Scientist: The target is a DNA-binding protein from Flavobacteriaceae, possibly just one domain of it: MNSIKNLERLQLLHFLIKMEQTGSPMELADKLRVGERTAYLLLEQLKDYKAKIAYDRSRKTYFYKNDFELEVSISVAVSNGGQITHLFDGSYFVKG

The starting binder is a nanobody, numbered sequentially along its chain: EVQLVESGGGLVQAGGSLRLSCVASGIISNINSMAWYRQPPGNERDWVATILFDLTVYADSVKGRFTVSRDNAKNTLYLQMNSLEPEDTATYYCWDFRREIWGQGTLVTVSS

Structure prediction before any mutation:
Amino acid sequence: MNSIKNLERLQLLHFLIKMEQTGSPMELADKLRVGERTAYLLLEQLKDYKAKIAYDRSRKTYFYKNDFELEVSISVAVSNGGQITHLFDGSYFVKG
Amino acid sequence: EVQLVESGGGLVQAGGSLRLSCVASGIISNINSMAWYRQPPGNERDWVATILFDLTVYADSVKGRFTVSRDNAKNTLYLQMNSLEPEDTATYYCWDFRREIWGQGTLVTVSS
């Protein structure tokens, strides 16, 4: 189950991979403010979304092997008497 | 229409500090997903720091010296730059991930 905090971490992970600035697995976990196991689970989640990710040992970074973009949208809407009001709608991405 | 305007750049001696601001104007909304980049003279734009909600990350070259922060009430992103070095000389840009816009930049020159 993806909490809002996990979606924020996925967005940050995606950004760091695109910029090739993740660091080692331990450094990445520290940047995401999680344990290493959780960092690996987040990487696996991106792979489940069809990201092709490799690790470069000399540069100490993960990177994408394909053109991969992640879009996360969170919106809040209310219905009062059949009238729908959108309170929040947004999406956040790292663009190339 | 949202526009980003950076300010706070200038000439500073090595070892000094500057605080850059990036004000988002236009339709009021959050600036939860923002970044700072810099372009040294004659070089490409390099990533400096990113803030996504309450998470912050920095390029290795600035970690421990620069701090990004945000004041959503003022729609302003800040970059506090301490222990400046001549290699930090660049035009600094803010970037809004959500709206995919750049600011016009503010020049920082660090003299030895």
């Amino acid at each position: 189950m993806n909490s809002i905090k996990n979606l924020e971490r996925l967005q940050l992970l995606h950004f760091l991979i695109k910029m090739e600035q993740t660091g080692s697995p331990m450094e990445l976990a520290d940047k995401l403010r999680v344990g290493e196991r959780t960092a690996y689970l987040l990487l696996e989640q991106l792979k489940d979304y069809k990201a092709k990710i490799a690790y470069d040992r000399s540069r100490k970074t993960y990177f994408y092997k394909n053109d991969f973009e992640l879009e996360v949208s969170i919106s809040v809407a209310v219905s009062n008497g059949g009238q729908i009001t959108h309170l929040f709608d947004g999406s956040y991405f790292v663009k190339g | 229409e949202v526009q980003l305007v950076e300010s706070g750049g200038g000439l500073v001696q090595a070892g000094g500090s500057l605080r850059l601001s990036c004000v988002a104007s236009g339709i009021i909304s959050n600036i939860n997903s923002m970044a700072w980049y810099r372009q040294p003279p004659g070089n490409e734009r390099d990533w400096v720091a990113t803030i996504l909600f309450d998470l912050t990350v920095y390029a290795d070259s600035v970690k421990g010296r620069f701090t990004v922060s945000r004041d959503n009430a003022k729609n302003t992103l800040y970059l506090q730059m301490n222990s400046l070095e001549p290699e930090d000389t660049a035009t600094y840009y803010c970037w809004d991930f959500r709206r995919e816009i750049w600011g016009q930049g503010t020049l920082v020159t660090v003299s030895s």

Colleague: All structures and binding outcomes here are computed predictions, not assay measurements.

Scientist: Gain, loss or no change from L52H+F53G in the binder's CDR2?

Colleague: A predicted loss. L52 lies against the target's Q11 and L12, and F53 against its E8 and Y92. The variant has no reliable placement. Glycine removes a whole ring and loosens the loop, which may matter, but the two effects can't be separated. The starting design remains the reference.

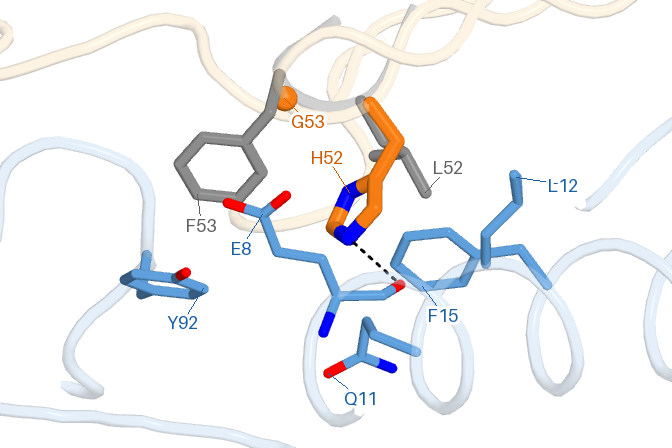
L52H+F53G near target E8, Q11, L12 and Y92, with old side chains gray, new ones orange and target residues blue. These views use one predicted model apiece and draw its polar contacts as dashes; some don't hold up in repeat predictions, and the text doesn't count them.

Scientist: I'm worried S33F+L52F might wreck binding. Should I be?

Colleague: Yes, binding is predicted to worsen. S33, in CDR1, only grazes the target's Y92, while L52 already fits against the helix. Two added rings might crowd the interface, though no trustworthy pose shows it.

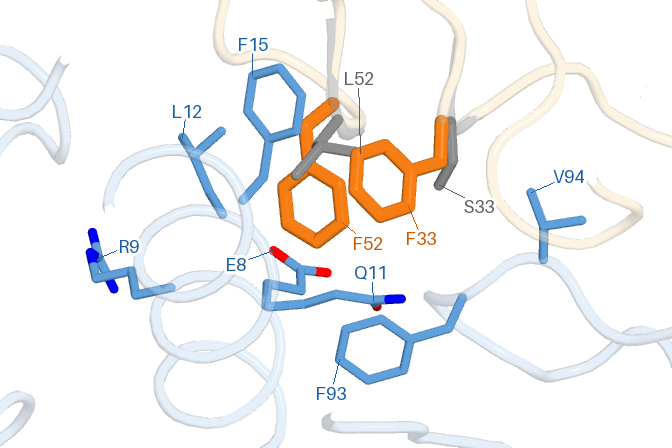
S33F+L52F near target Q11, L12 and F15.

Scientist: Is S33D+L55V likely to make the binder stickier toward the target?

Colleague: No, likely less sticky. L55, in CDR2, nestles among the target's E8, R9, L12 and R33. Valine has less reach, and aspartate adds a charge at the interface. Either could hurt, and the variant's position is uncertain.

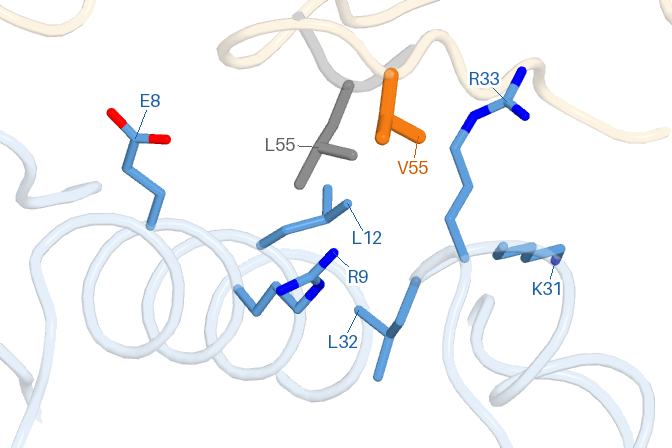
L55V near target E8, R9, L12 and R33.

Scientist: Gain or loss from L52G+L55F?

Colleague: A predicted loss, with no convincing pose. Glycine gives up the side chain that meets the target's Q11 and L12, so this step says little about F55 alone.

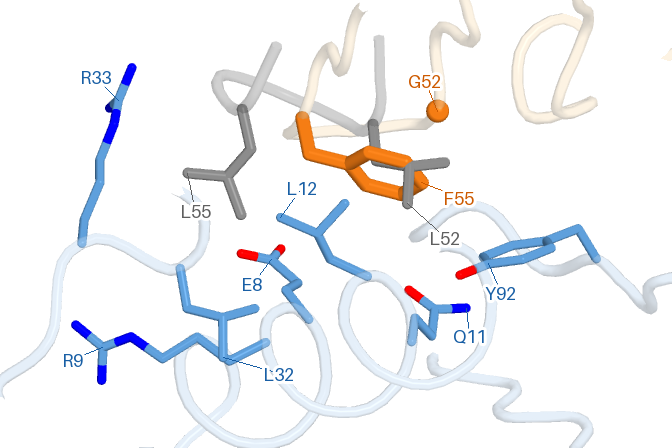
L52G+L55F near target R9, Q11, L12 and R33.

Scientist: Should I worry about L52H+F97L?

Colleague: No, it should enhance binding, and it becomes the reference. H52 keeps leucine's contacts with the target's Q11 and L12, and also touches E8 and hydrogen-bonds to its backbone. In CDR3, L97 retains the target's F15 but lets go of V94.

The binder shifts: its S33 meets F15, and its R98 and E100 form salt bridges with the target's E71 and K18. Its W47 and T50 leave F15, and V57 leaves L12. Histidine's ability to both pack and hydrogen-bond plausibly helps, but it also featured in the first step's loss, so the accompanying mutation seems to matter.

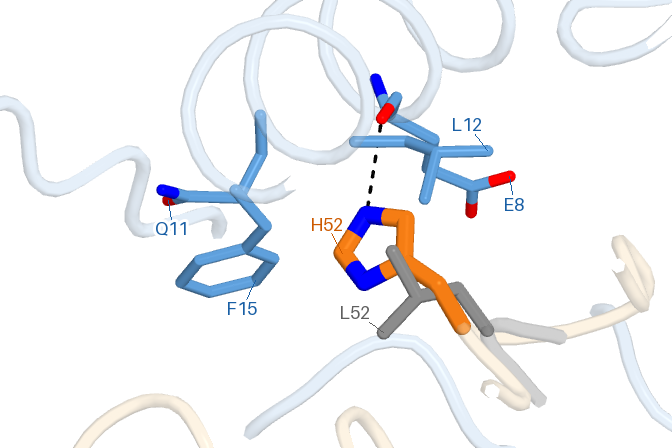
L52H near target E8, Q11, L12 and F15.

Scientist: Is T50S+L97H likely to make it stickier?

Colleague: No, likely less sticky. T50, in CDR2, brushes the target's L12 and M19; serine brushes only M19. H97 still touches F15, but the binder moves, losing both new salt bridges and its S33 contact with F15. A more polar side chain may suit that hydrophobic spot less well.

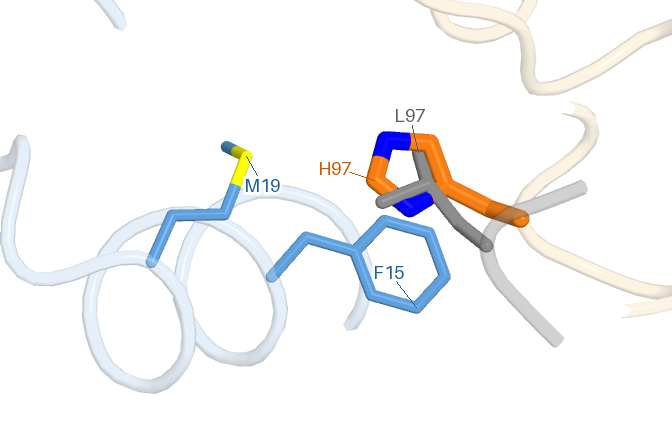
L97H near target F15 and M19.

Scientist: Gain or loss from S33V+D54S?

Colleague: A large predicted loss, without a dependable pose. The binder's D54, in CDR2, forms a salt bridge with the target's K5 and a backbone hydrogen bond with R33. Serine removes repulsion from nearby E8 but sacrifices the bridge. Valine also changes what rests against F15, so the cause is unclear.

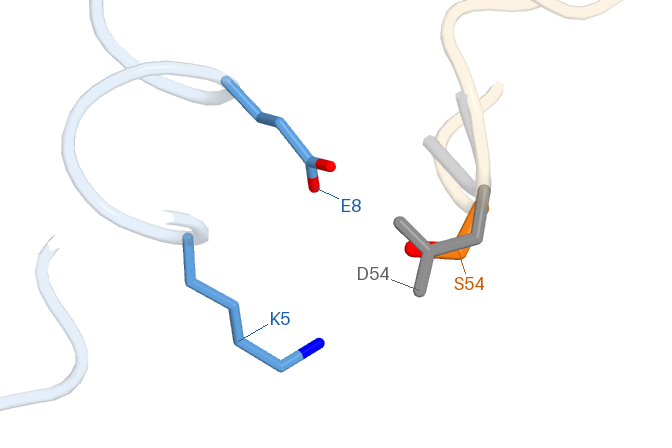
D54S near target K5 and E8.

Scientist: Might N32T+L55P wreck binding?

Colleague: Yes, it is predicted to worsen sharply, and the binder can't be placed reliably. N32, in CDR1, hardly reaches the target's D89, whereas L55 rests on L12 and R33. Proline is the likelier cause, since it shortens that side chain and constrains the backbone.

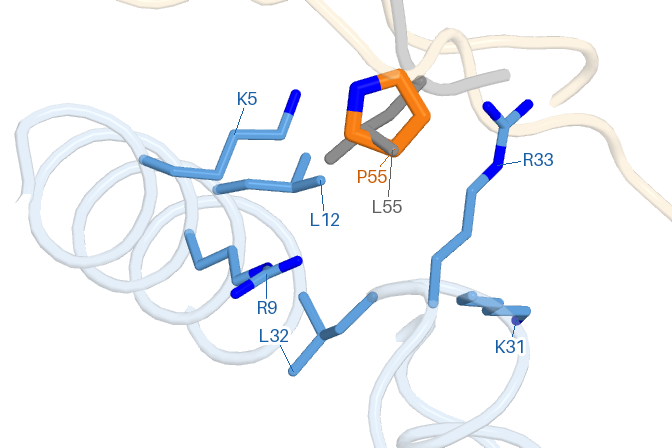
L55P near target R9, L12 and R33.

Scientist: Would S33N+F53R make it stickier?

Colleague: No, likely less sticky. N33 keeps the contact with the target's F15, and R53 the one with E8, though no salt bridge appears. The binder's H52 loses its packing against E8, and its framework D60 approaches the target's like-charged E27. These changes don't clearly explain the drop.

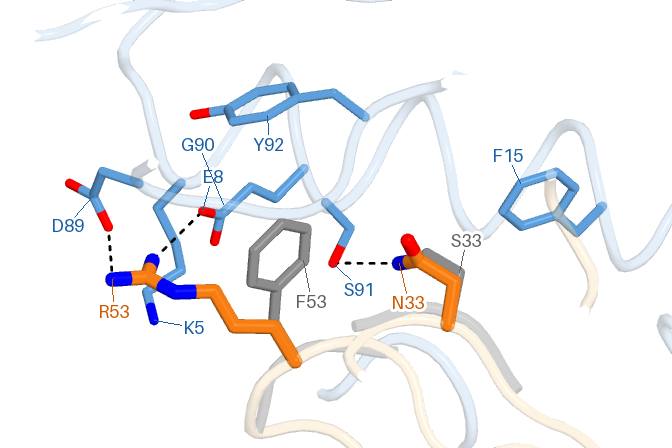
S33N+F53R near target E8 and F15.

Scientist: Gain or loss from F53N+R98K?

Colleague: A large predicted gain, giving a new reference. Phenylalanine only leans on the target's E8; N53 also hydrogen-bonds to it, as suits an amide beside a carboxylate. K98 trades arginine's salt bridge with E71 for packing against F15. The binder's T50 gains contact with M19, and its L55 with E8.

Meanwhile, H52 loses its hydrogen bond and D60 again nears E27, so neither change rules out improvement. The credit can't be divided between the mutations.

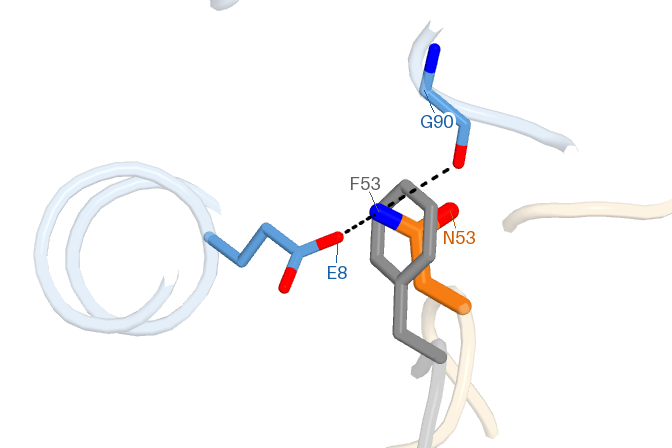
F53N near target E8 and G90.

Scientist: I'm worried about H52D+L97S. Should I be?

Colleague: Yes, predicted binding falls steeply, with no settled pose. H52 now covers the target's E8, Q11, L12 and F15, and L97 covers F15 and M19. Smaller, more polar replacements probably leave those hydrophobic surfaces poorly covered.

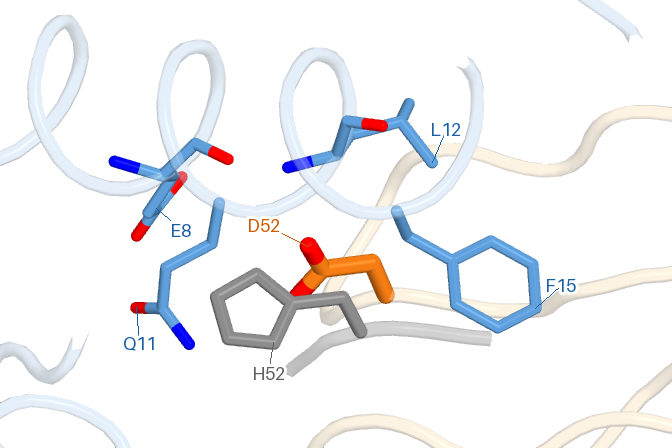
H52D near target E8, Q11, L12 and F15.

Scientist: Is H52D+L97E likely to be stickier than the reference?

Colleague: No, likely far less sticky, again without a credible pose. Glutamate is longer than serine but would put a charge against the target's F15 and M19, while D52 could repel E8.

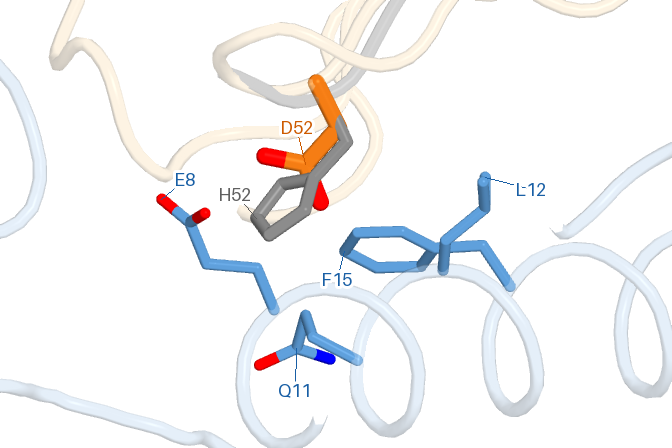
H52D near target E8, L12 and F15, with the variant laid onto the reference pose.

Scientist: Gain or loss from S33T+L55T?

Colleague: A large predicted loss, and the placement is uncertain. L55 spans the target's E8, R9 and L12, which shorter, polar threonine may not manage. T33 also adds a branch beside F15, so either could contribute.

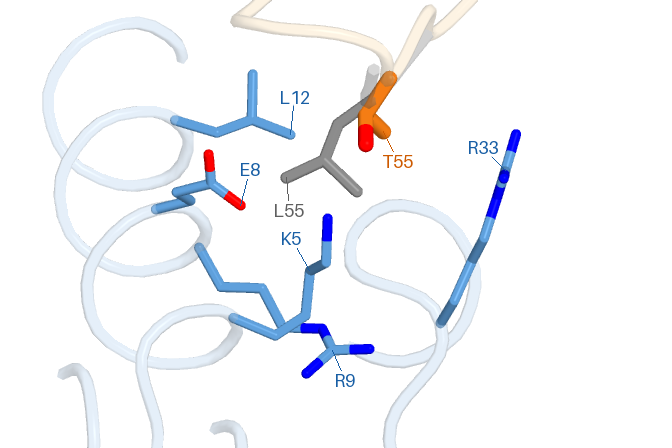
L55T near target E8, R9 and L12, with the variant laid onto the reference pose.

Scientist: Could W95V+E100I, both in CDR3, damage binding?

Colleague: Yes, it is predicted to worsen. W95 has no stable target contact, and valine just skims M19. I100 touches the target's K18 and M19 and ends the repulsion from E69, but forfeits the K18 salt bridge. The binder shifts, its W47 meeting K31 and its T50 leaving M19. The bridge may be worth more than the added packing, or W95 may support the loop.

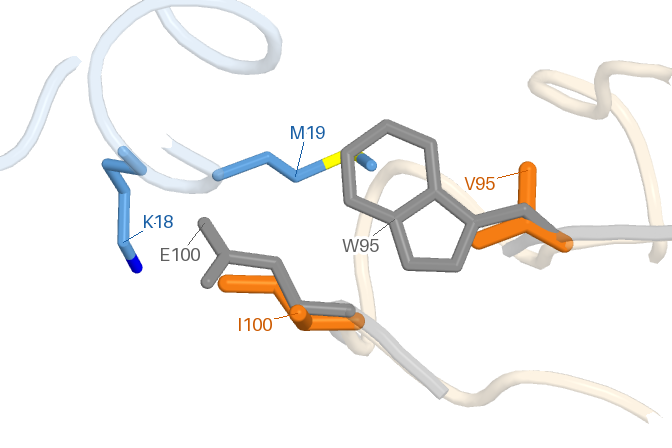
W95V+E100I near target K18 and M19, with the old binder laid onto the new pose.

Scientist: Would T50S+H52D make it stickier?

Colleague: No, likely much less sticky, with no reliable pose. Serine trims the side chain touching the target's M19. Still, every D52 variant fares badly whatever accompanies it, which suggests an acid is unwelcome between E8 and the hydrophobic L12 and F15.

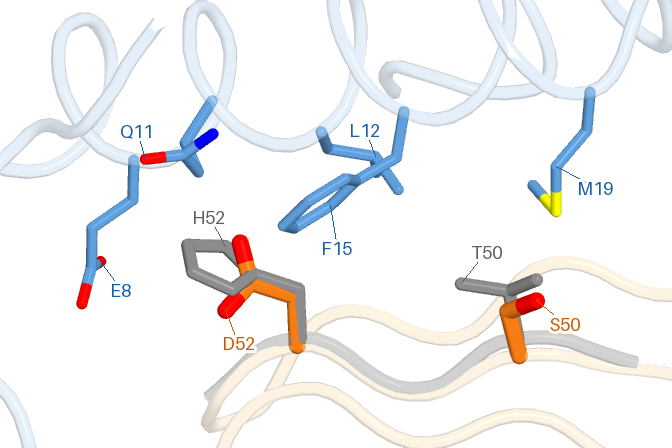
T50S+H52D near target E8, L12, F15 and M19, with the variant laid onto the reference pose.

Scientist: Gain or loss from H52F+L97I?

Colleague: A large predicted loss, with the binder's position unresolved. Phenylalanine keeps a ring beside the target's Q11, L12 and F15 but is larger and lacks histidine's polar nitrogens. Isoleucine branches differently against F15 and M19. Hydrophobicity alone seems insufficient.

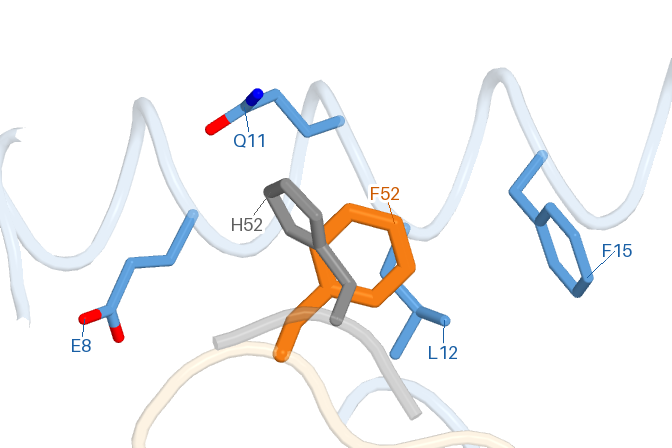
H52F near target E8, Q11, L12 and F15.

Scientist: Should I worry about L55F+R99K?

Colleague: No, it should enhance binding, and it becomes the reference. F55 keeps the target's R9 and L12, leaves E8, and reaches K5, L32 and R33. The binder's H52 swaps packing against E8 for the hydrogen bond to its backbone, and D54 regains its backbone bond with R33.

Neither arginine nor lysine at 99, in CDR3, holds a target contact, so the ring is the likelier contributor, though it isn't tested alone. Its earlier loss came alongside L52G, in a different background.

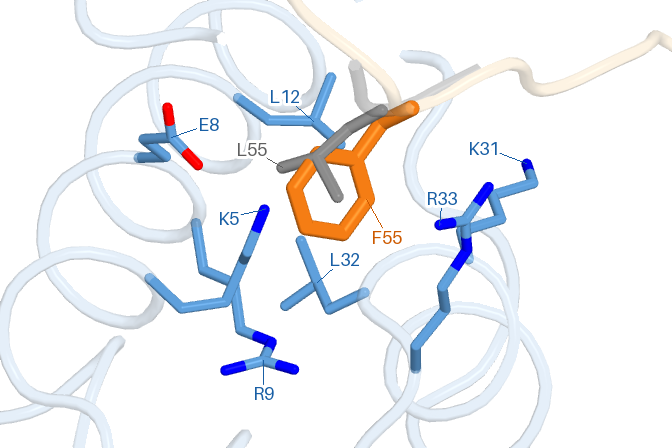
L55F near target K5, R9, L12, L32 and R33.

Scientist: Which design is best overall?

Colleague: This last one, carrying L52H+F53N+L55F+F97L+R98K+R99K. It has a confidently modelled interface and is predicted to bind far better than the start: EVQLVESGGGLVQAGGSLRLSCVASGIISNINSMAWYRQPPGNERDWVATIHNDFTVYADSVKGRFTVSRDNAKNTLYLQMNSLEPEDTATYYCWDLKKEIWGQGTLVTVSS

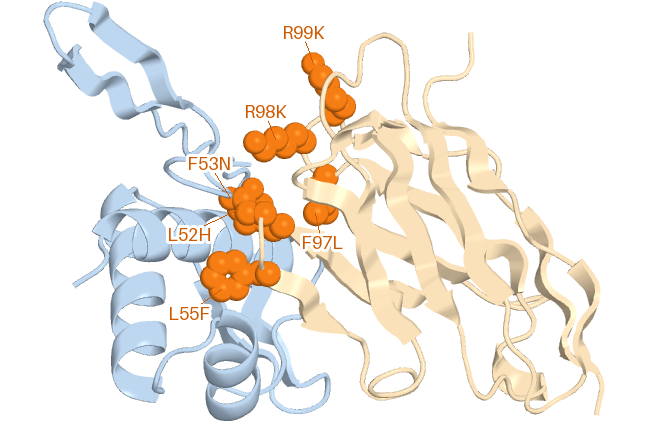
The final complex, with the target pale blue, the binder pale orange and side chains differing from the start as orange spheres.

Scientist: So what does this target want from a binder?

Colleague: The predictions favor a CDR2 that mixes packing with hydrogen bonds: histidine at 52 against the target's E8 backbone, Q11, L12 and F15, asparagine at 53 bonding to E8, and a large hydrophobic side chain at 55 over L12, L32 and the long stems of K5, R9 and R33.

Around the target's F15 and M19, they favor the binder's small S33, along with T50, L97 and K98. They also favor keeping acids at 54 and 100 to pair with the target's K5 and K18.

They disfavor aspartate, glycine or phenylalanine at 52, shorter residues or proline at 55, and polar residues or isoleucine at 97. Replacements at 33 also appear only in predicted losses. Since the mutations all come in pairs, each single-position preference is an inference.